# Swapping side chains on a minibinder for ribosomal protein bS6

The target was bS6, a protein of the small ribosomal subunit, here from Alphaproteobacteria. The binding site covered a face of its β-sheet, the neighboring loops and a helix near its C-terminus.

Target sequence: MALYEHTFIARQDLSTAQAEGLIEHFQQVLTDNGGSVSDTEYWGLKTMAYKINKNRKGHYAYMRSDAPSAAVQEMERLMRLHDDVMRVLTVRVDEHEEGPSAVIQAKNARDERGPRRDRGPRRD

The starting design was a 75-residue minibinder that met this site with its first two helices.

Starting sequence: GEEEEKKAMLKFFKRNARDILKNSESKEEMAGNIRDLLAFKMDFGYAKEVKKYFSSDMSDEEVIKNFKKFKKELQ

In silico complex, binder last:
């Protein structure tokens, strides 16, 4: 058992719902193979540094896991065979951060700070 | 805002870069992980600099060497 962060890029012509479905699918692959997934995040359709098969953008997805290496290997094998998955990155980490990634936190802060209709922080 | 998102993505990139250099078990694995991380480049304006330092015909050793330079220059 070890801690991992997984990031993958799905082809640009998927819908957001289809991309989120891929996250759920690969989360299930990990759990079916004895792993656990503590968090998943959809980062959105983003421009890549390189074109991949003529795609300039891709759907970016992120997962945090605690899994046997065999479960990770099986998930990565299936990701690399999947027609909609263009890139896979798995990084072994020493610990998981708590709460949303800095990417999601920045997206949430930007959404709340759009054109200011809001006079300040929530006071609920 | 948009500047905050760019900072968050750069921080994520730097952390993943550190973990790849620390935790990859071989130079082949490390170079593959670097290539994959560079594919996650966001719309920061760094696409031109990535193209300066990296090409598809680089060896694993060249990828690792140039990645260390690139990472240092993102400071």
């Amino acid at each position: 058992m070890a801690l991992y962060e997984h990031t993958f890029i799905a082809r640009q012509d998927l819908s957001t719902a289809q991309a989120e479905g891929l996250i759920e699918h690969f989360q299930q692959v990990l759990t079916d193979n004895g792993g656990s997934v503590s968090d998943t995040e959809y980062w959105g359709l983003k421009t890549m540094a390189y074109k991949i098969n003529k795609n300039r953008k891709g759907h970016y997805a992120y997962m945090r896991s605690d899994a046997p290496s065999a479960a990770v290997q099986e998930m990565e094998r299936l990701m690399r065979l999947h027609d909609d998955v263009m890139r896979v990155l798995t990084v072994r980490v020493d610990e998981h951060e708590e709460g949303p990634s800095a990417v999601i936190q920045a997206k949430n802060a930007r959404d709340e700070r759009g054109p200011r209709r809001d006079r300040g922080p929530r006071r609920d | 805002g948009e500047e905050e998102e760019k900072k968050a993505m750069l921080k994520f990139f730097k952390r993943n870069a550190r973990d790849i250099l620390k935790n990859s078990e071989s130079k082949e694995e490390m170079a593959g992980n670097i290539r994959d991380l560079l594919a996650f480049k966001m719309d920061f304006g760094y696409a031109k600099e990535v193209k300066k330092y990296f090409s598809s015909d680089m060896s694993d050793e060249e990828v690792i060497k140039n990645f260390k330079k690139f990472k240092k220059e993102l400071q």

Nothing was measured at the bench; every structure and effect here came from a prediction model. A script chose the swaps and applied them to the best design so far, called the template. Swapped residues always belong to the binder.

## Phe12→Trp, Arg15→Met and Leu37→Arg

The prediction placed this variant far below the template. In helix 1, Phe12 had rested against the target's Trp43 and Tyr62, while Arg15 formed salt bridges with target Glu5 and Glu97. In helix 2, Leu37 had met target Leu89. The variant had no reliable pose, so the added bulk, lost salt bridges and charge beside a leucine all remained suspects.

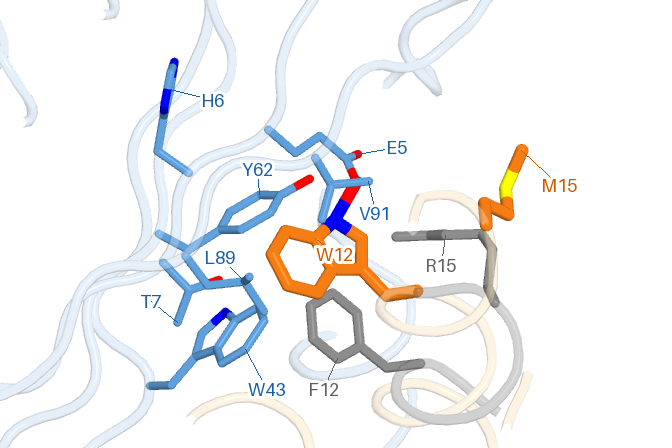
Phe12→Trp and Arg15→Met near target Glu5, Trp43 and Tyr62, with old side chains in gray, new ones in orange and target residues in blue. Throughout, dashed lines are the polar contacts of just the one model drawn; the text goes by what most predictions agree on, which may be fewer bonds.

## Ile20→Met and Phe40→Lys

These swaps likely made a much looser binder. Ile20, in helix 1, had leaned on target Val91, and Phe40, in helix 2, had covered target Thr7, Ile9 and Tyr60. The model could not place the variant with confidence. A charged lysine was plausibly a poor match for that largely nonpolar patch.

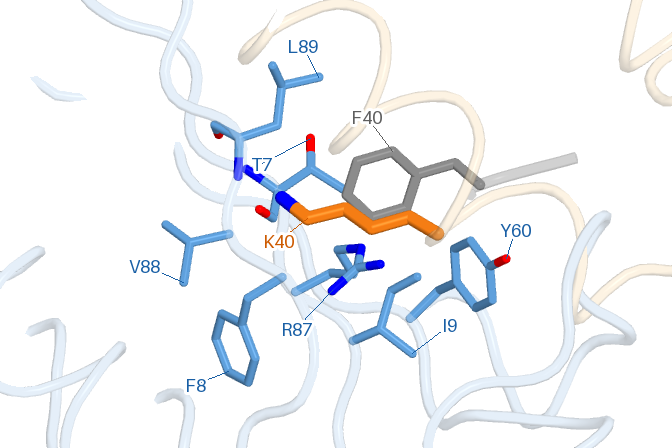
Phe40→Lys near target Thr7, Ile9 and Tyr60, with the variant laid onto the earlier pose.

## Ile20→Thr and Asn33→Phe

With this pair present, the binder's predicted hold loosened. Threonine offered less nonpolar surface to target Val91, and phenylalanine put a large ring where Asn33, in helix 2, had met target Leu89. The pose was too uncertain to separate the two effects.

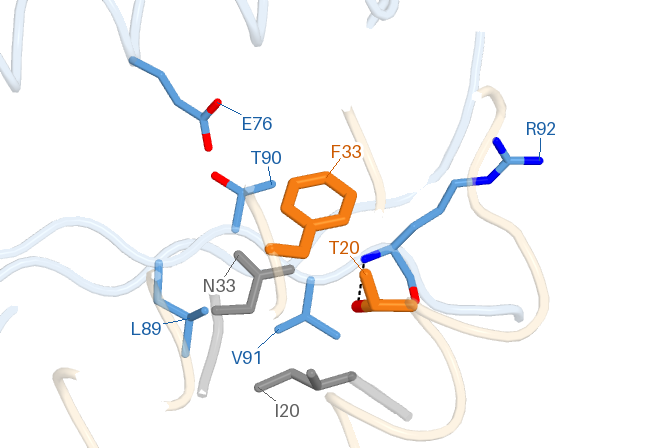
Asn33→Phe and Ile20→Thr around target Leu89, Thr90 and Val91.

## Ile20→Phe and Phe40→Val

This variant fell far short of the template in the model, and no dependable pose emerged. Both positions stayed hydrophobic, which suggested that shape mattered too. Valine may have been too short to span target Thr7, Ile9 and Tyr60, or phenylalanine ill fitted to target Val91.

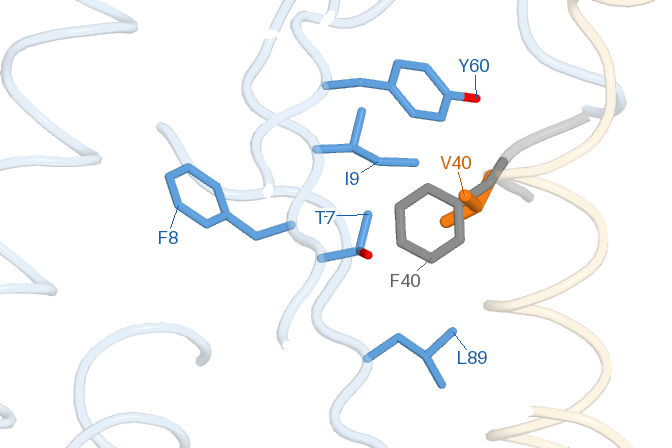
Phe40→Val facing target Thr7, Ile9 and Tyr60.

## Phe12→Glu and Leu37→Glu

Relative to the template, these swaps greatly weakened the predicted association. They put acids where hydrophobic side chains had met the target's Trp43, Tyr62 and Leu89. The binder's position became uncertain, as might be expected from the cost of stripping water from unpaired charges.

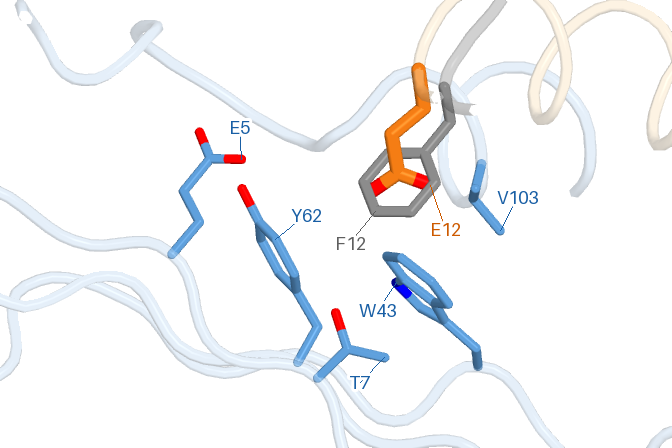
Phe12→Glu beside target Trp43 and Tyr62.

## Glu4→Asn, Ile20→His and Asp36→Asn

The model ranked this trio below the template and found no convincing pose. Glu4, early in helix 1, had only grazed target Ala106. The other swaps seemed likelier causes: histidine brought a polar ring to target Val91, and neutral asparagine could not keep the salt bridge from Asp36, in helix 2, to target Arg87.

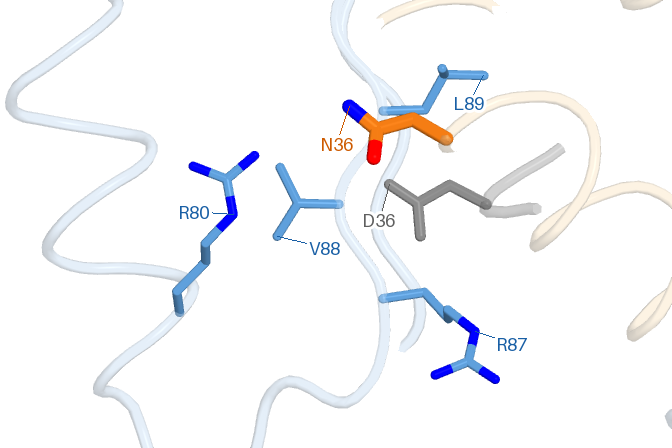
Asp36→Asn near target Arg80, Arg87 and Leu89.

## Ala8→Leu and Leu37→Lys

This pair was predicted to give a far looser binder, with no settled pose. Ala8, in helix 1, had sat against target Ala102, where leucine may have lacked room. Lysine again put a charge by target Leu89. Every charged replacement for Leu37 had fared badly, though always alongside other swaps.

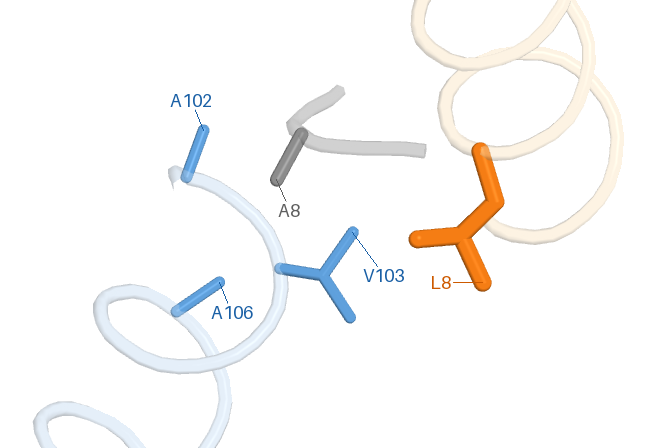
Ala8→Leu near target Ala102, Val103 and Ala106, with the variant laid onto the earlier pose.

## Glu5→Pro and Asn33→Leu

With these swaps in place, the computed hold stayed about the same, and the template was kept. The binder's Glu5 had lain against target Ala106 and Lys107, whereas proline only brushed target Arg110. Leu33 made glancing contact with target Leu89 and Thr90. Both positions appeared fairly forgiving, and proline is often tolerated near the start of a helix.

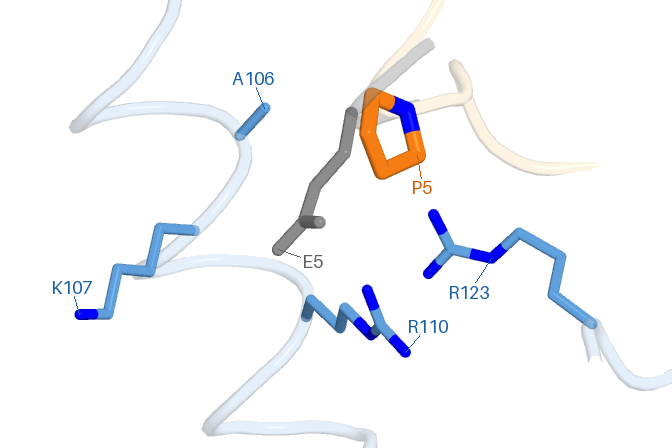
Glu5→Pro near target Ala106, Lys107 and Arg110.

## Phe12→Leu and Met42→Lys

This variant outperformed the template by a wide predicted margin and became the new template. Leu12 kept the contacts with target Trp43 and Tyr62. Position 42, in helix 2, stayed peripheral, trading a light touch on target Thr47 for one on Ala49. Elsewhere, the binder's Phe40 gained contact with target Val88. The smaller leucine may have let the helices settle more snugly, but neither swap was tried alone.

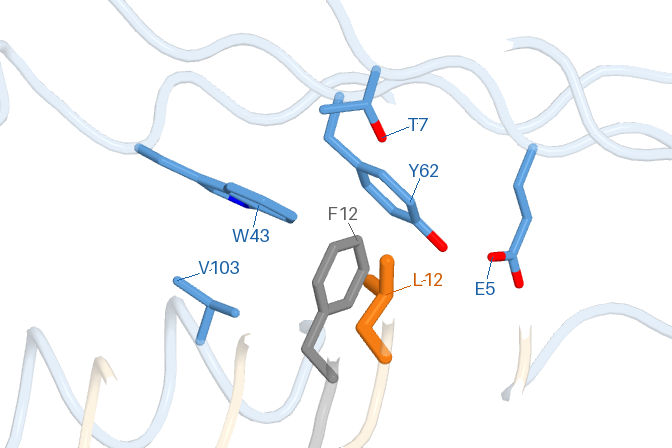
Phe12→Leu against target Trp43 and Tyr62.

## Glu4→Asp, Arg15→Glu and Ile20→Leu

Relative to the new template, these swaps sharply weakened the modelled association. Arg15 had paired with the target's Glu5 and Glu97; glutamate lost those salt bridges and put a like charge near Glu97, a likely source of repulsion. Leu20 scarcely reached target Val91, while Asp4 remained as marginal to target Ala106 as Glu4 had been.

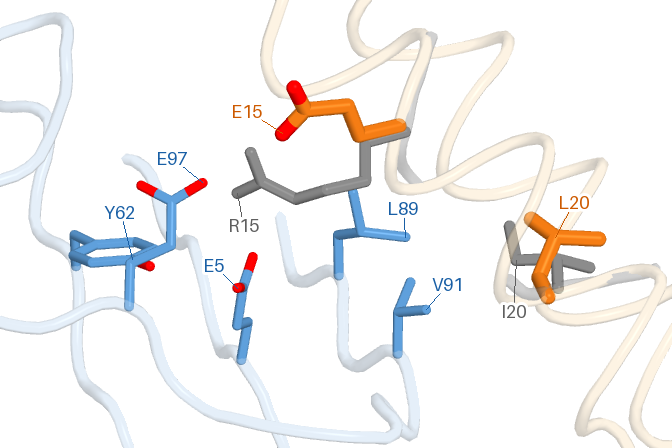
Arg15→Glu and Ile20→Leu near target Glu5, Val91 and Glu97.

## Met9→Gly, Asp43→Thr and Gly45→Leu

The prediction put this variant well below the template. Met9, in helix 1, had nestled among target Trp43, Lys46, Tyr60 and Val103. Asp43, in helix 2, had touched target Met48, formed a salt bridge with Arg87 and shared a backbone hydrogen bond with Ala49. The loop residue Gly45 had only skimmed that alanine.

None of the replacements kept a steady contact. The pose shifted, and the binder's Glu5, Ala8 and Leu12 lost contacts too, suggesting that at least one anchor had gone.

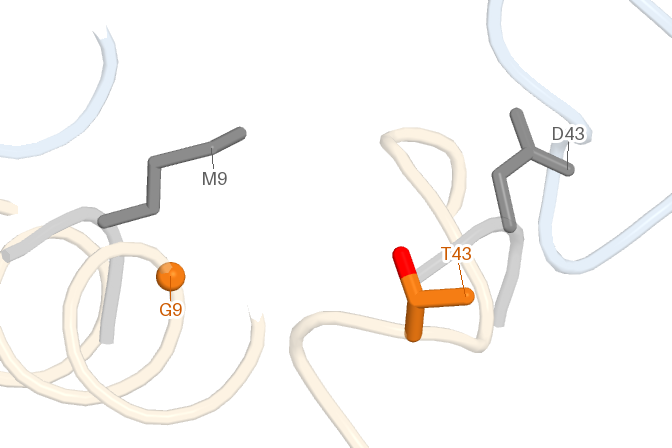
Asp43→Thr and Met9→Gly, with the old binder laid onto the new pose and no target residue close enough to draw.

## Asn16→Asp, Lys22→Val and Asp36→Glu

These swaps likely loosened binding a great deal, and the model gave no trustworthy pose. In helix 1, Asn16 had hydrogen-bonded to target Glu5 and touched Val91, while Lys22 paired with target Asp94. The variant set an acid beside the first carboxylate and took a positive charge from the second. Asp36, paired with target Arg80 in this template, kept its charge but grew longer.

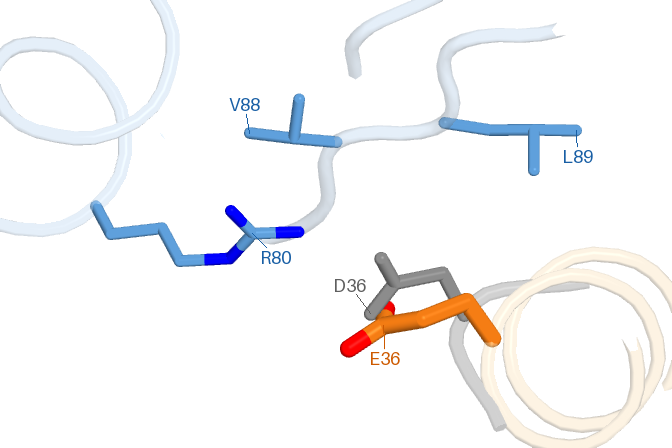
Asp36→Glu near target Arg80, Val88 and Leu89.

## Asn33→His and Phe40→Gln

With this pair present, the predicted hold slackened greatly. His33 gained a hydrogen bond to the backbone of target Thr90. Gln40 still reached target Thr7, Ile9, Arg87 and Leu89, but lost Tyr60 and Val88, and the binder's Met9, Leu12 and Asn16 each shed a contact. As with lysine and valine, the likeliest reading was that position 40 needed a broad nonpolar ring.

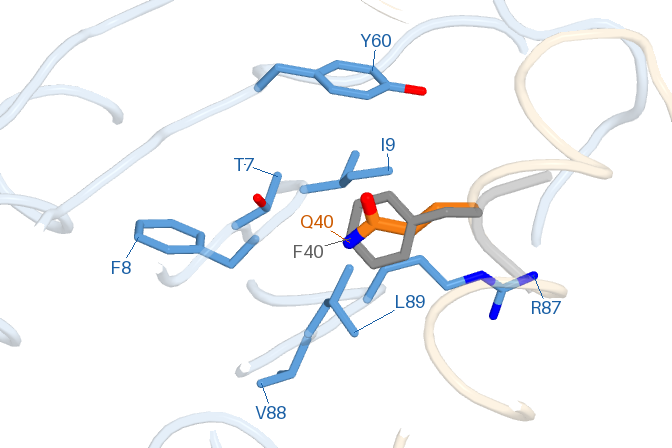
Phe40→Gln among target Thr7, Ile9, Tyr60 and Leu89.

## Asp36→Lys, Lys42→Ala and Asp43→Leu

This variant underperformed the template in the model. It gave up the salt bridges from Asp36 to target Arg80 and from Asp43 to target Arg87. Leu43 kept the backbone bond to target Ala49 and lay against Met48, Tyr50 and Ile52, while Ala42 stayed marginal. The binder's Met9 and Leu12 also lost contacts. The new packing apparently did not repay these losses.

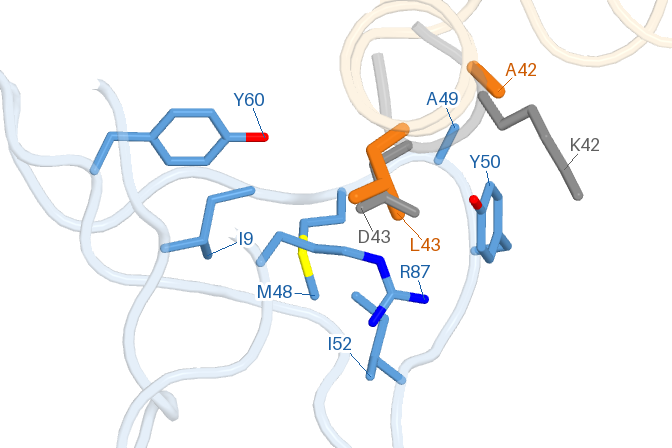
Asp43→Leu and Lys42→Ala near target Met48, Ala49, Tyr50 and Arg87.

## Asn16→Asp and Asn23→Glu

Relative to the template, these swaps severely weakened the computed association and left the pose in doubt. Asn16 had hydrogen-bonded to target Glu5, and Asn23, at the end of helix 1, to target Asp94 and the backbone of Arg92. Amides can donate such bonds and carboxylates normally cannot, so attraction probably turned into repulsion.

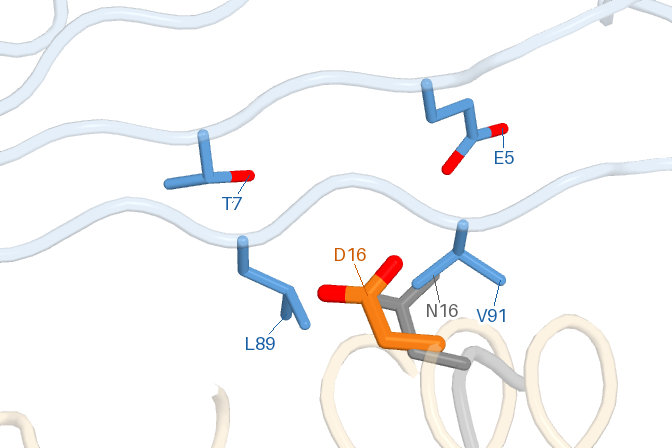
Asn16→Asp near target Glu5 and Val91, with the variant laid onto the earlier pose.

## Asn16→Gly, Asp19→Glu and Glu25→Asn

The model placed this trio far below the template. Gly16 lost the hydrogen bond to target Glu5 and most of the contact with Val91. Asn25, in the loop after helix 1, lost the salt bridge to target Arg92. Glu19 touched target Val91 as well as Val93 but, like Asp19, held a negative charge near target Asp94. Contacts gained by the binder's Arg15 and Asn23 apparently could not compensate.

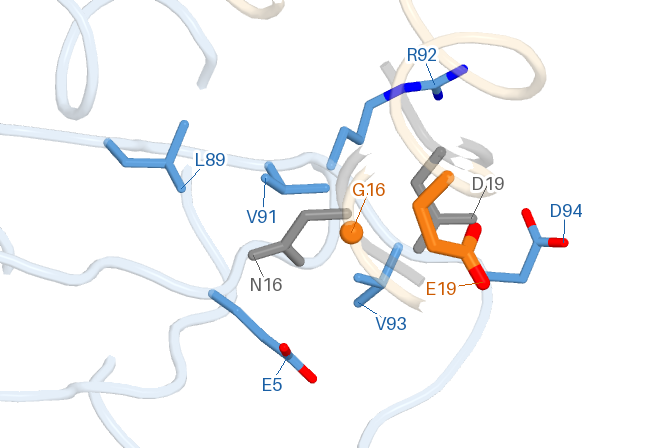
Asp19→Glu and Asn16→Gly near target Glu5, Val91, Val93 and Asp94.

## Asp19→Gln, Asn33→Thr and Phe44→Leu

These swaps likely made a tighter binder, and the variant became the template. Gln19 kept the contact with target Val93 and replaced the like-charge encounter with hydrogen bonds to the side chain and backbone of target Asp94. Thr33 and Leu44, both in helix 2, touched the target only lightly. The binder's Lys22 also settled against Asp94, and its Glu2 bonded to the backbone of target Thr47. Relief of repulsion was the most natural explanation, though Gln19 was never tested alone.

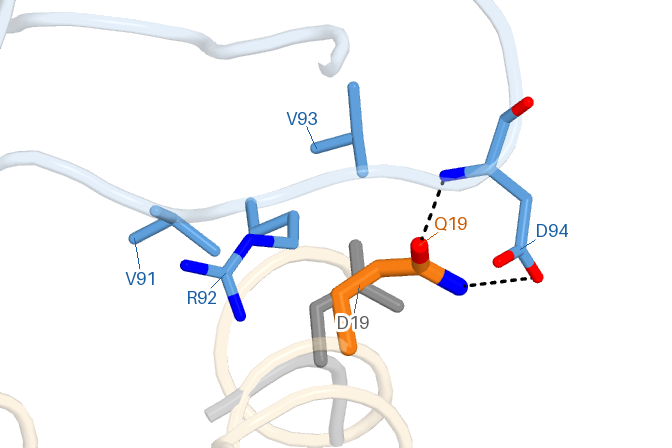
Asp19→Gln beside target Val93 and Asp94.

## Glu5→Gln and Asn16→Arg

With this pair present, the binder's expected hold loosened. Gln5 turned a salt bridge with target Lys46 into a hydrogen bond. Arg16 gained a salt bridge with the target's Glu5 and lay against Val91 and Val93, but the binder's Phe13 lost target Thr7 and its Ala47 lost target Tyr50. Arginine's bulk may have disturbed the fit, though the contacts did not clearly explain the decline.

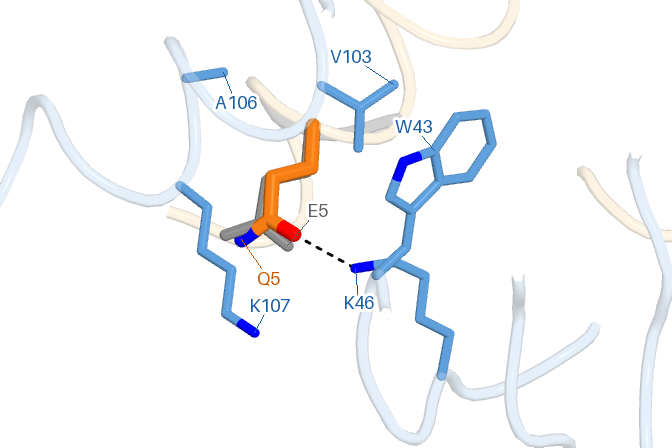
Glu5→Gln near target Lys46, Ala106 and Lys107.

## The final design

The best design carried Phe12→Leu, Asp19→Gln, Asn33→Thr, Met42→Lys and Phe44→Leu. It was predicted to bind far better than the start, with a confidently modelled interface.

Final sequence: GEEEEKKAMLKLFKRNARQILKNSESKEEMAGTIRDLLAFKKDLGYAKEVKKYFSSDMSDEEVIKNFKKFKKELQ

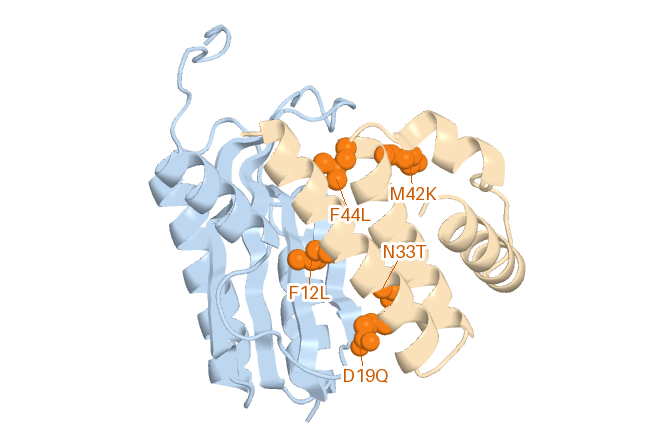
The final complex, with the target in pale blue, the binder in pale orange and side chains that differ from the start as orange spheres.

## What bS6 wants from a binder

Swaps always came in groups, so these preferences are inferences. The predictions favored a well-fitted hydrophobic center: the binder's Phe40 over target Thr7, Ile9 and Tyr60, Met9 and Leu12 against target Trp43, Leu37 on target Leu89, and Ile20 on target Val91. Small Ala8 suited the space by target Ala102.

Around that center, they favored complementary polar groups. The binder's Arg15 and Lys22 met target Glu97 and Asp94, and its Glu25, Asp36 and Asp43 met target Arg92, Arg80 and Arg87. Neutral amides at binder positions 16, 19 and 23 supplied hydrogen bonds to target Glu5 and Asp94. Binder positions 33, 42 and 44 made only light contact and appeared more open to change.

The predictions argued against charges in the hydrophobic center, acids facing the target's acids, and giving up the salt bridges at the rim. They also favored keeping Ile20 and Phe40, since every variant that replaced either fared worse, even when the newcomer was hydrophobic.